Researcher: One helix of the target, a DUF4296 domain-containing protein from Cytophagales, carries a histidine that sits in a cluster of antibody tyrosines. The binder is an antibody Fv, numbered sequentially along each chain.

The target sequence is: MKKLKLIIPIVIFLVSCGKNKLPEGILDEDKMVSVLIDIHIAEGLVSTLPINYDSSRTMYPMFENEVFRKHNVADSVFHRSLEYYLANPRIIDRIYARTIDSLNVIEKSGNTKETDDLPQ

The starting design is: VH: QVQLQQSGPRLVRPSQTLSLTCAISGDSLTRKVMLWSWIRQSPSRGLEWLGRTYYRSRWRNEYAVSVKSRITVNPDTSRNQFTLQLNSVTPEDTALYYCARGFIIPRYKYTDYWGQGTLVTVSS VL: QSALTQPASVSGSPGQSITISCTGTSSDFGDDHTVTWYQQHPDKAPKVLLYYVSYRPSGVSSRFSGSKSGNTASLTISGLQAEDQADYHCSSYASRNIWVFGGGTKLTVL

Here is the predicted structure of the unmutated complex.
């Protein structure tokens, strides 16, 4: 009875919030994967341009900002979301497995070169 | 509660192989987002990244140019450990050796957990 | 090999602010301009203080701040405390999948 009294408020509150499985302001996994794919493509595009390092340092932030605009995602929301998923080992590993798989497919569809835009 | 526990000999003679082991608890060596590195520190050269192992569909390695001809980093998934082997050591390889976990993802490019360090002396 | 240049030592009194610089060439930094700062107390492993120039991991005091202008990154410690006495290392992830470190800076709290 006393145990149940302490647990019931917490369980009811958690069950009541179960409709939204994510904290407010956190991108869901599908969106997170989509944004990460485009950021890694942007990193790869800058590294392949026939430009020097000074020019690439200027252009990358512009490409990153365009990714955030395309996805209608604030920079701060992306940062908090990535931080949230990094704290959960199984989820971030799943997100990155999906991201890597998609990048490999894009590389093979566009050319025969394997992708190394993730750490190798 | 990730912990990296190092083991291995502290004294190695010149021309021999330096071997160190890093045991991982609270995480898995096969996590796709993680890189498992060896880094050493000496008064004359400061921190020096030596190399890493990681799993991306298969085991992969990258090594610093300065040691590439002498270094091997091997994963052991059954023990959740990874090792450093550095061949043909000289007194210039005397250093404090760390194993470390890190990642290279957007915005998060750093090493977040380090072993306790092993001071290895190369001397006759 | 220190591709990034840091002052060998800096000092300050409790309550003051100090700044540690980290300078390289444009090729010493990655395309995303990332810089990581580590704090290392005697006989301890390095601990990350800042990543991506100015971001703090959970648990790092807001007294630590970072910036970068051109090829110079800066770590600023405000409200200096005795516990801040340590070595400080900057690093960057360069484009050939290698880590580059500064030579380290010893901070003395007077």
């Amino acid at each position: 009875m006393k145990k149940l009294k302490l647990i019931i408020p917490i369980v009811i509150f958690l069950v009541s919030c179960g409709k939204n499985k994510l904290p407010e302001g956190i991108l869901d996994e599908d969106k997170m994967v989509s944004v990460l794919i485009d950021i890694h493509i942007a990193e790869g595009l800058v590294s392949t341009l026939p430009i020097n390092y000074d020019s690439s340092r200027t252009m990358y932030p512009m490409f990153e900002n365009e990714v955030f605009r395309k996805h209608n995602v604030a920079d701060s929301v992306f940062h908090r979301s990535l931080e949230y998923y990094l704290a959960n080992p199984r989820i971030i590993d799943r997100i990155y497995a999906r991201t890597i798989d998609s990048l490999n497919v894009i590389e093979k569809s566009g050319n025969t070169k394997e992708t190394d835009d993730l750490p190798q | 509660q990730v912990q990296l526990q190092q083991s291995g000999p502290r004294l190695v003679r010149p021309s021999q192989t330096l071997s160190l082991t890093c045991a991982i608890s609270g995480d898995s060596l096969t996590r796709k987002v993680m890189l498992w590195s060896w880094i050493r520190q000496s008064p004359s050269r400061g921190l020096e990244w030596l190399g890493r192992t990681y799993y991306r569909s298969r085991w992969r390695n990258e090594y610093a140019v300065s040691v590439k001809s002498r270094i091997t980093v091997n994963p052991d998934t059954s023990r959740n450990q990874f090792t450093l082997q550095l061949n043909s050591v000289t007194p210039e390889d005397t250093a404090l050796y760390y194993c470390a976990r890190g990642f290279i993802i957007p915005r998060y490019k750093y090493t977040d957990y380090w072993g306790q360090g092993t001071l290895v002396t190369v001397s006759s | 090999q220190s591709a990034l240049t840091q002052p060998a030592s800096v000092s300050g009194s409790p309550g003051q602010s100090i700044t540690i610089s980290c300078t390289g060439t444009s090729s010493d930094f990655g395309d995303d301009h990332t810089v990581t700062w580590y704090q290392q107390h005697p006989d301890k492993a390095p601990k990350v203080l800042l990543y991506y120039v100015s971001y703090r991991p959970s648990g790092v005091s807001s007294r630590f701040s970072g910036s970068k202008s051109g090829n110079t990154a800066s770590l600023t410690i405000s409200g200096l405390q005795a516990e801040d006495q340590a070595d400080y290392h900057c690093s960057s992830y360069a484009s050939r999948n290698i880590w580059v470190f500064g030579g380290g800076t010893k901070l003395t709290v007077l």

Modeller: That is target His79, met by heavy Tyr108, light Tyr51 and light Tyr55. Nearby, heavy CDR-H3 lies across hydrophobic and acidic helical residues, while light CDR-L1 faces a target loop running from Tyr53 to Thr58. Every structure and change in binding here is computed, not measured. Each step is compared with the baseline, the best design up to that point.

Researcher: Heavy Pro106, in CDR-H3, rests against target Leu36, Ile39 and His40. What does P106Y do?

Modeller: It is predicted to impair binding, so proline stays. The tyrosine reaches target Ile39, Phe68, Phe78 and Leu82 and hydrogen-bonds to Asp75, but the antibody shifts, and heavy Lys109 loses its salt bridge to target Glu43. The large ring probably fits only by displacing its neighbours.

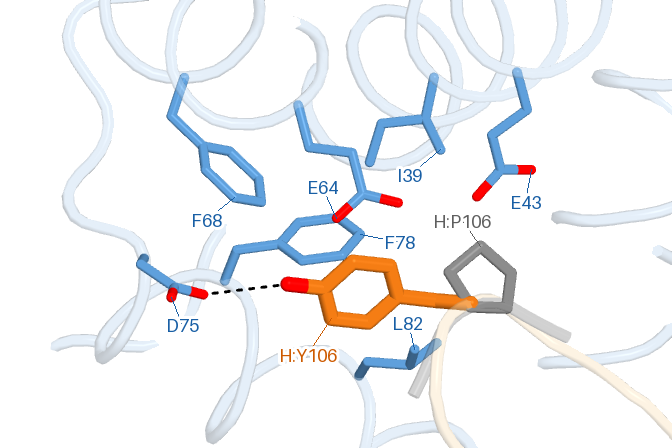
Heavy P106Y, with the old side chain gray, the new one orange, and target residues including Ile39, Phe68, Asp75 and Phe78 blue. In every panel, a dashed line is a polar contact in that particular model; the discussion ignores those that don't recur across predictions.

Researcher: Light Asn97, in CDR-L3, only grazes target Gln120. How does N97P fare?

Modeller: The swap is predicted to be neutral and is not kept. Proline makes the same glancing contact, which suggests that little depends on this side chain.

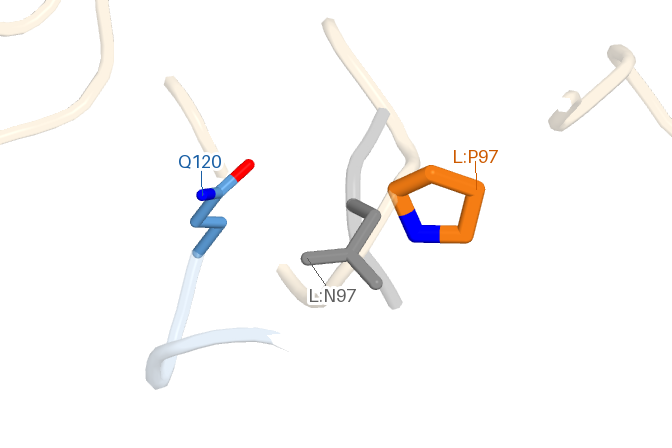
Light N97P beside target Gln120.

Researcher: Consider heavy P106A + light D32Y. The proline lies on target Leu36, Ile39 and His40, while light Asp32, in CDR-L1, touches target Tyr60 and sits near the similarly charged Glu43.

Modeller: The modelled interaction gets weaker, and the baseline stands. Heavy Ala106 hardly reaches target Ile39 and Glu43, and light Tyr32 leans on Glu43. Losing the proline's packing may outweigh any relief of charge repulsion, though this step cannot separate the swaps.

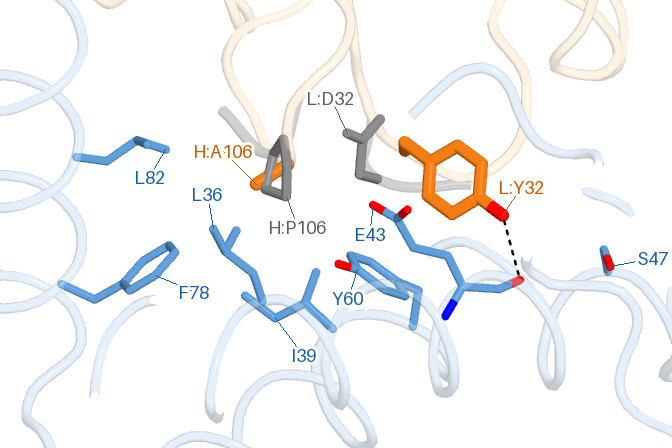
Heavy P106A + light D32Y with target residues including Leu36, Ile39, Glu43 and Tyr60.

Researcher: Heavy Val33, in CDR-H1, sits against target Tyr96. What about V33W?

Modeller: It is predicted to be strongly deleterious and is dropped. The variant has no reliable placement on the target, so its contacts cannot be described. A plausible reading is that tryptophan is too bulky for the space valine occupies.

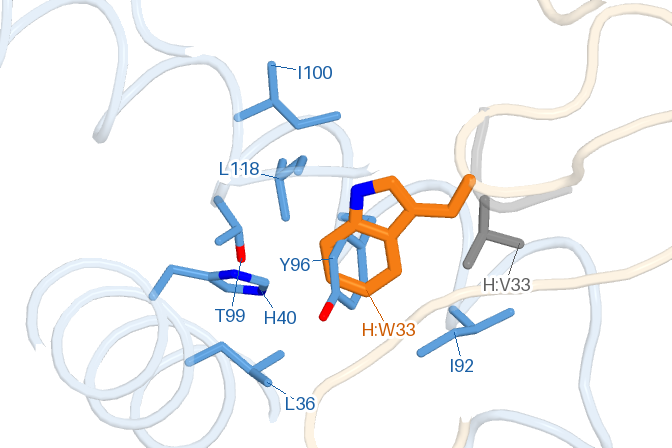
Heavy V33W laid onto the baseline's pose, near target His40, Ile92, Tyr96 and Ile100.

Researcher: Light Asp31, in CDR-L1, touches target Val46 and hydrogen-bonds to Ser56. What happens with D31N?

Modeller: This variant is predicted to bind more tightly and becomes the baseline. Asparagine lies against target Ser56 and Tyr60. It keeps roughly the shape of aspartate without the charge, which may suit a partly hydrophobic surface close to target Glu43.

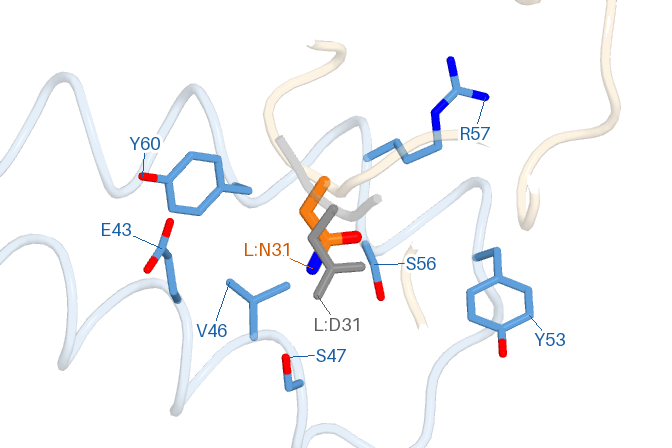
Light D31N among target Glu43, Val46, Ser56 and Tyr60.

Researcher: Take heavy R31W + light H33E. Heavy Arg31, in CDR-H1, contacts target Pro89, and light His33, in CDR-L1, lies against target Arg57 and hydrogen-bonds to it.

Modeller: Predicted binding is about the same, and neither swap is carried forward. The tryptophan covers target Pro89, Arg90 and Asp93, and the glutamate forms a salt bridge with target Arg57. These contacts may simply replace others of similar worth, or the swaps may offset each other.

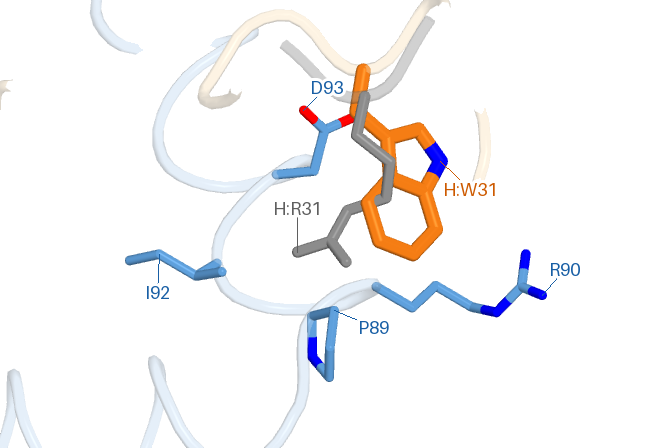
Heavy R31W with target Pro89, Arg90, Ile92 and Asp93.

Researcher: And heavy I105L + light N31S? Heavy Ile105, in CDR-H3, nestles among target Leu82, Leu86 and Tyr96, and light Asn31 meets target Ser56 and Tyr60.

Modeller: By the model, that design is less likely to bind, so it is set aside. The leucine keeps target Leu86 and Tyr96 but trades Leu82 for Ile92. The serine only brushes target Ser56, Arg57 and Tyr60. Thinner packing at light position 31 is a reasonable suspect, but the altered shape at heavy position 105 could also contribute.

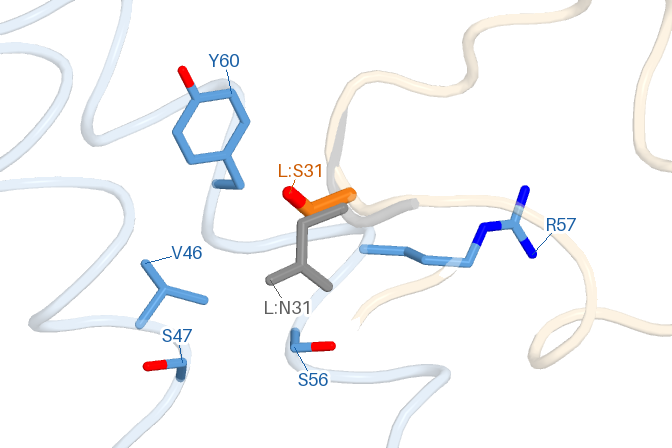
Light N31S near target Ser56, Arg57 and Tyr60.

Researcher: With light Asn31 still against target Ser56 and Tyr60, what does N31I do?

Modeller: It is predicted to improve binding, and the baseline now carries it. Isoleucine fits against target Val46, Tyr53 and Tyr60, and the backbones of light Ile31 and Phe29 both hydrogen-bond to target Tyr53. A hydrophobic side chain probably matches this patch of valine and aromatic rings better than an amide does.

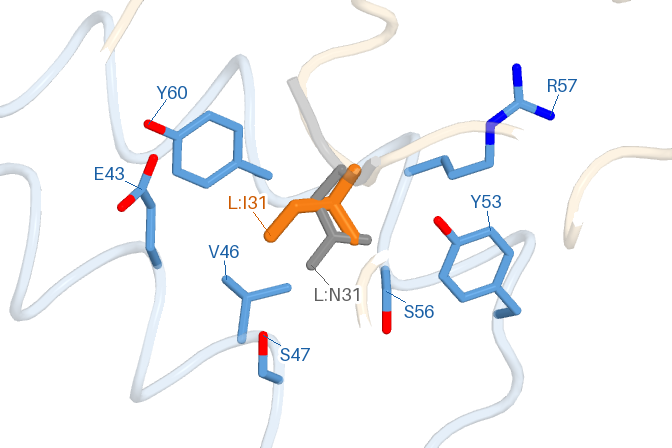
Light N31I among target Val46, Tyr53, Ser56 and Tyr60.

Researcher: Suppose light Ile31, on target Val46, Tyr53 and Tyr60, is changed by I31M.

Modeller: The modelled interaction holds steady, and isoleucine stays. Methionine touches target Glu43, Val46, Ser47 and Tyr60, while the backbone hydrogen bonds to target Tyr53 go. The patch seems to accept more than one hydrophobic shape.

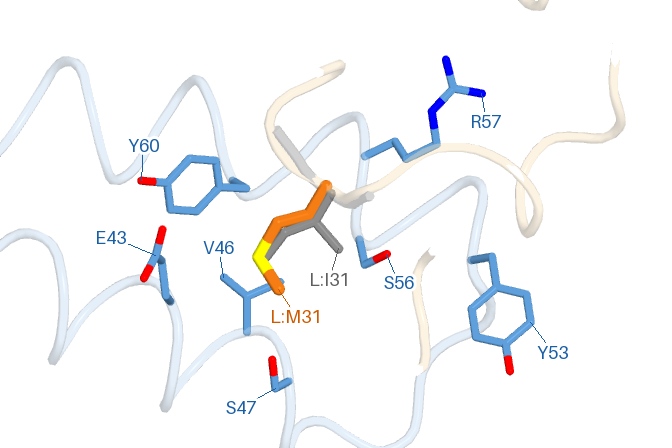
Light I31M with target Glu43, Val46, Ser47 and Tyr60.

Researcher: What about light I31S, starting from those same isoleucine contacts?

Modeller: That variant is predicted to bind more weakly and is not kept. Serine retains only target Val46, and light Phe29 loses its backbone bond to target Tyr53. Methionine loses that bond too without a predicted penalty, so the likelier cause is that serine is too small and polar to cover the patch.

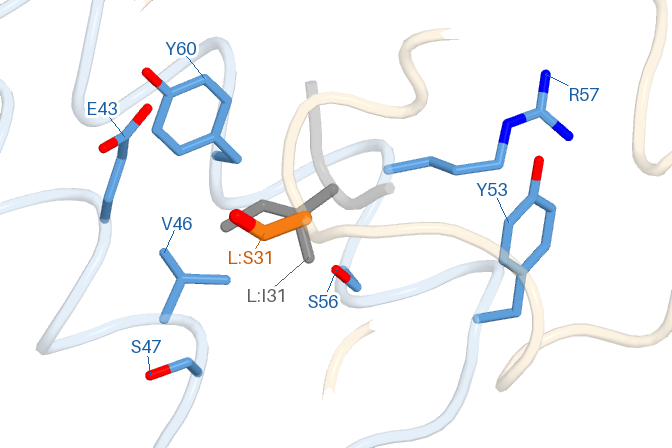
Light I31S near target Val46, Tyr53 and Tyr60.

Researcher: Heavy Arg60, in CDR-H2, touches and hydrogen-bonds to target Gln120. How does R60Q compare?

Modeller: It is predicted to be neutral, leaving the baseline as it is. The glutamine makes no lasting contact with the target. Target Gln120 ends the chain and may be mobile, which could explain why a bond to it appears to count for little.

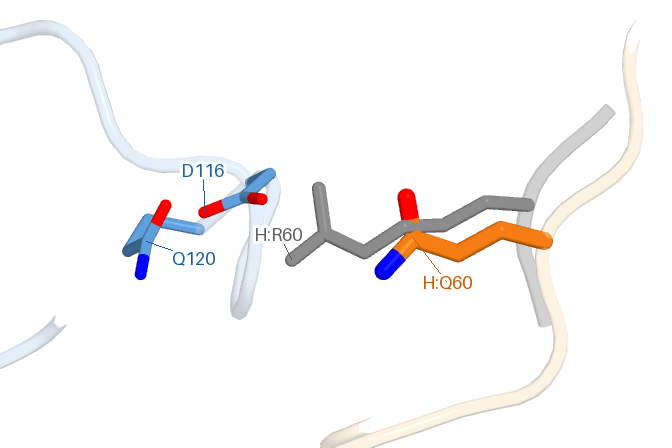
Heavy R60Q with target Asp116 and Gln120.

Researcher: In this baseline, heavy Arg31 lies on target Pro89 and Asp93 and forms a salt bridge with the latter. What follows from R31Y?

Modeller: Predicted binding is essentially unchanged, so arginine remains. Tyrosine spreads over target Pro89, Arg90 and Asp93, as tryptophan does, and heavy Phe103 picks up target Leu86. The added packing may make up for the lost salt bridge.

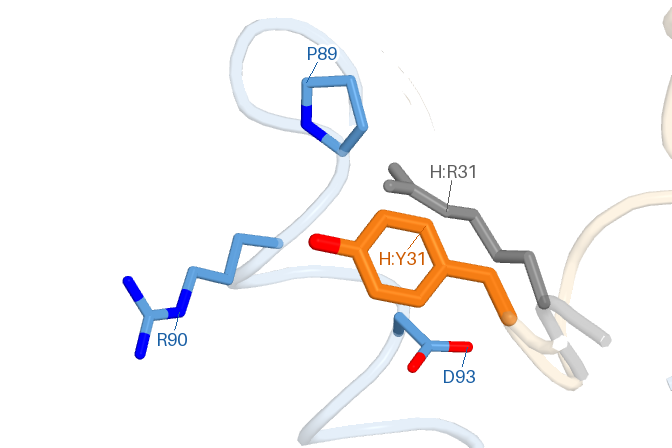
Heavy R31Y beside target Pro89, Arg90 and Asp93.

Researcher: Light Tyr55, in CDR-L2, is one of the rings against target His79. What is the effect of Y55I?

Modeller: The swap is predicted to be deleterious, and tyrosine is retained. Isoleucine scarcely reaches target His79, heavy Tyr108 loses a hydrogen bond to that histidine, and light CDR-L1 loses bonds to target Tyr53 and Arg57. A flat ring probably offers the histidine a surface that a shorter, branched side chain cannot.

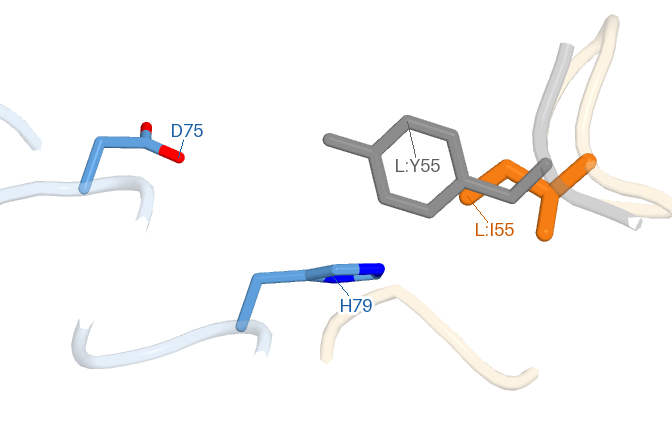
Light Y55I with target Asp75 and His79.

Researcher: Consider light F29I + D32Y, both in CDR-L1. Light Phe29 bonds through its backbone to target Tyr53, and light Asp32 still touches target Tyr60, close to Glu43.

Modeller: The modelled interaction gets stronger, and both swaps enter the baseline. Light Ile29 has no stable target contact, and light Tyr32 rests on target Val46. CDR-H3 also adjusts: heavy Phe103, Ile104 and Ile105 gain target Leu86, Tyr96 and Ile92 respectively, although some other heavy-chain contacts go. Removing a negative charge near target Glu43 may help, but neither swap is seen alone, and D32Y is also part of the earlier pair predicted to impair binding.

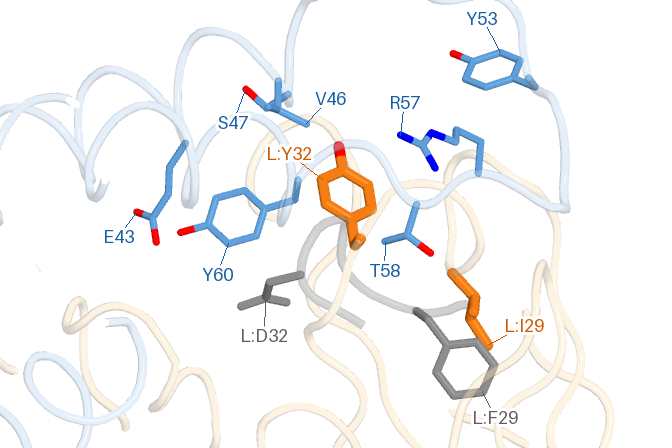
Light F29I + D32Y with target residues including Glu43, Val46, Tyr53 and Tyr60.

Researcher: What about heavy R107Y + light Y55F? Heavy Arg107, in CDR-H3, forms salt bridges with target Glu64 and Asp75 and leans on Phe78, while light Tyr55 meets target His79.

Modeller: This design is predicted to bind far more weakly and is discarded. Heavy Tyr107 contacts target Ile39, Glu64, Phe68 and His79, with a hydrogen bond to Glu64, but the salt bridges vanish and the antibody shifts. Light Phe55 still reaches target His79 and adds Ser76. Losing the positive charge between the acids is the likelier cause, though the swaps are not separated.

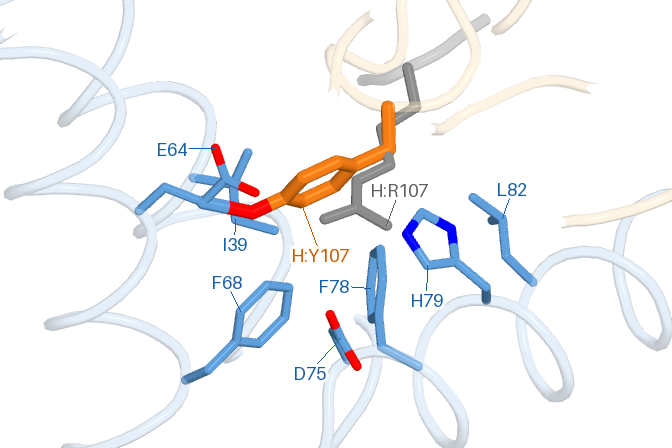
Heavy R107Y among target Glu64, Phe68, Asp75 and His79.

Researcher: Which design comes out best overall?

Modeller: The one with light F29I + D31I + D32Y relative to the start, and an unchanged heavy chain. It is predicted to bind far more tightly than the starting design, with moderate confidence in the modelled interface. Its CDR-L1 sits differently from that of earlier baselines: light Ile31 now lies on target Met59 and makes backbone-to-backbone hydrogen bonds with target Met59 and Tyr60.

Its sequence is: VH: QVQLQQSGPRLVRPSQTLSLTCAISGDSLTRKVMLWSWIRQSPSRGLEWLGRTYYRSRWRNEYAVSVKSRITVNPDTSRNQFTLQLNSVTPEDTALYYCARGFIIPRYKYTDYWGQGTLVTVSS VL: QSALTQPASVSGSPGQSITISCTGTSSDIGIYHTVTWYQQHPDKAPKVLLYYVSYRPSGVSSRFSGSKSGNTASLTISGLQAEDQADYHCSSYASRNIWVFGGGTKLTVL

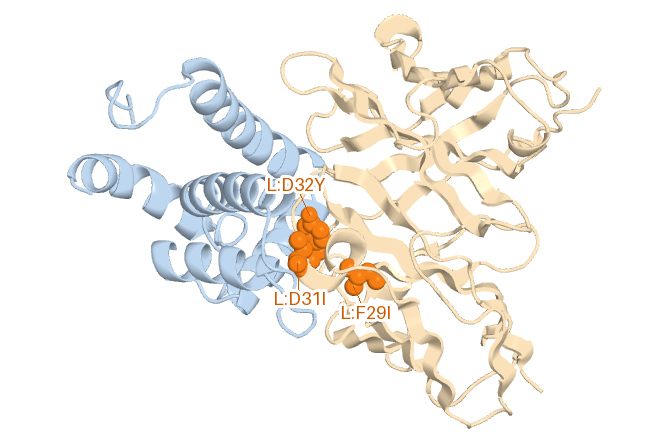
The whole final complex, with the target pale blue, the binder pale orange, and side chains that differ from the start as orange spheres.

Researcher: So what does this target want from a binder?

Modeller: The predictions favor an interface carried by CDR-H3. Heavy Pro106 fits against target Leu36, Ile39 and His40, and heavy Ile105 supplies a hydrophobic side chain for target Leu82, Leu86, Ile92 and Tyr96. Positive charges meet the target's acids, heavy Arg107 at Glu64 and Asp75 and heavy Lys109 at Glu43, although the lysine is never varied. Around target His79, aromatic rings are favored, with the clearest evidence at light Tyr55.

In CDR-L1, the predictions favor a sizeable hydrophobic residue at light position 31, either isoleucine or methionine, and light Ile29 with Tyr32 as a pair. Heavy positions 31 and 60 and light position 97 tolerate the swaps considered, with no predicted gain. The predictions argue against bulky rings at heavy positions 33 and 106, serine or aspartate at light position 31, isoleucine in place of the ring at light position 55 and, probably, giving up the charge of heavy Arg107.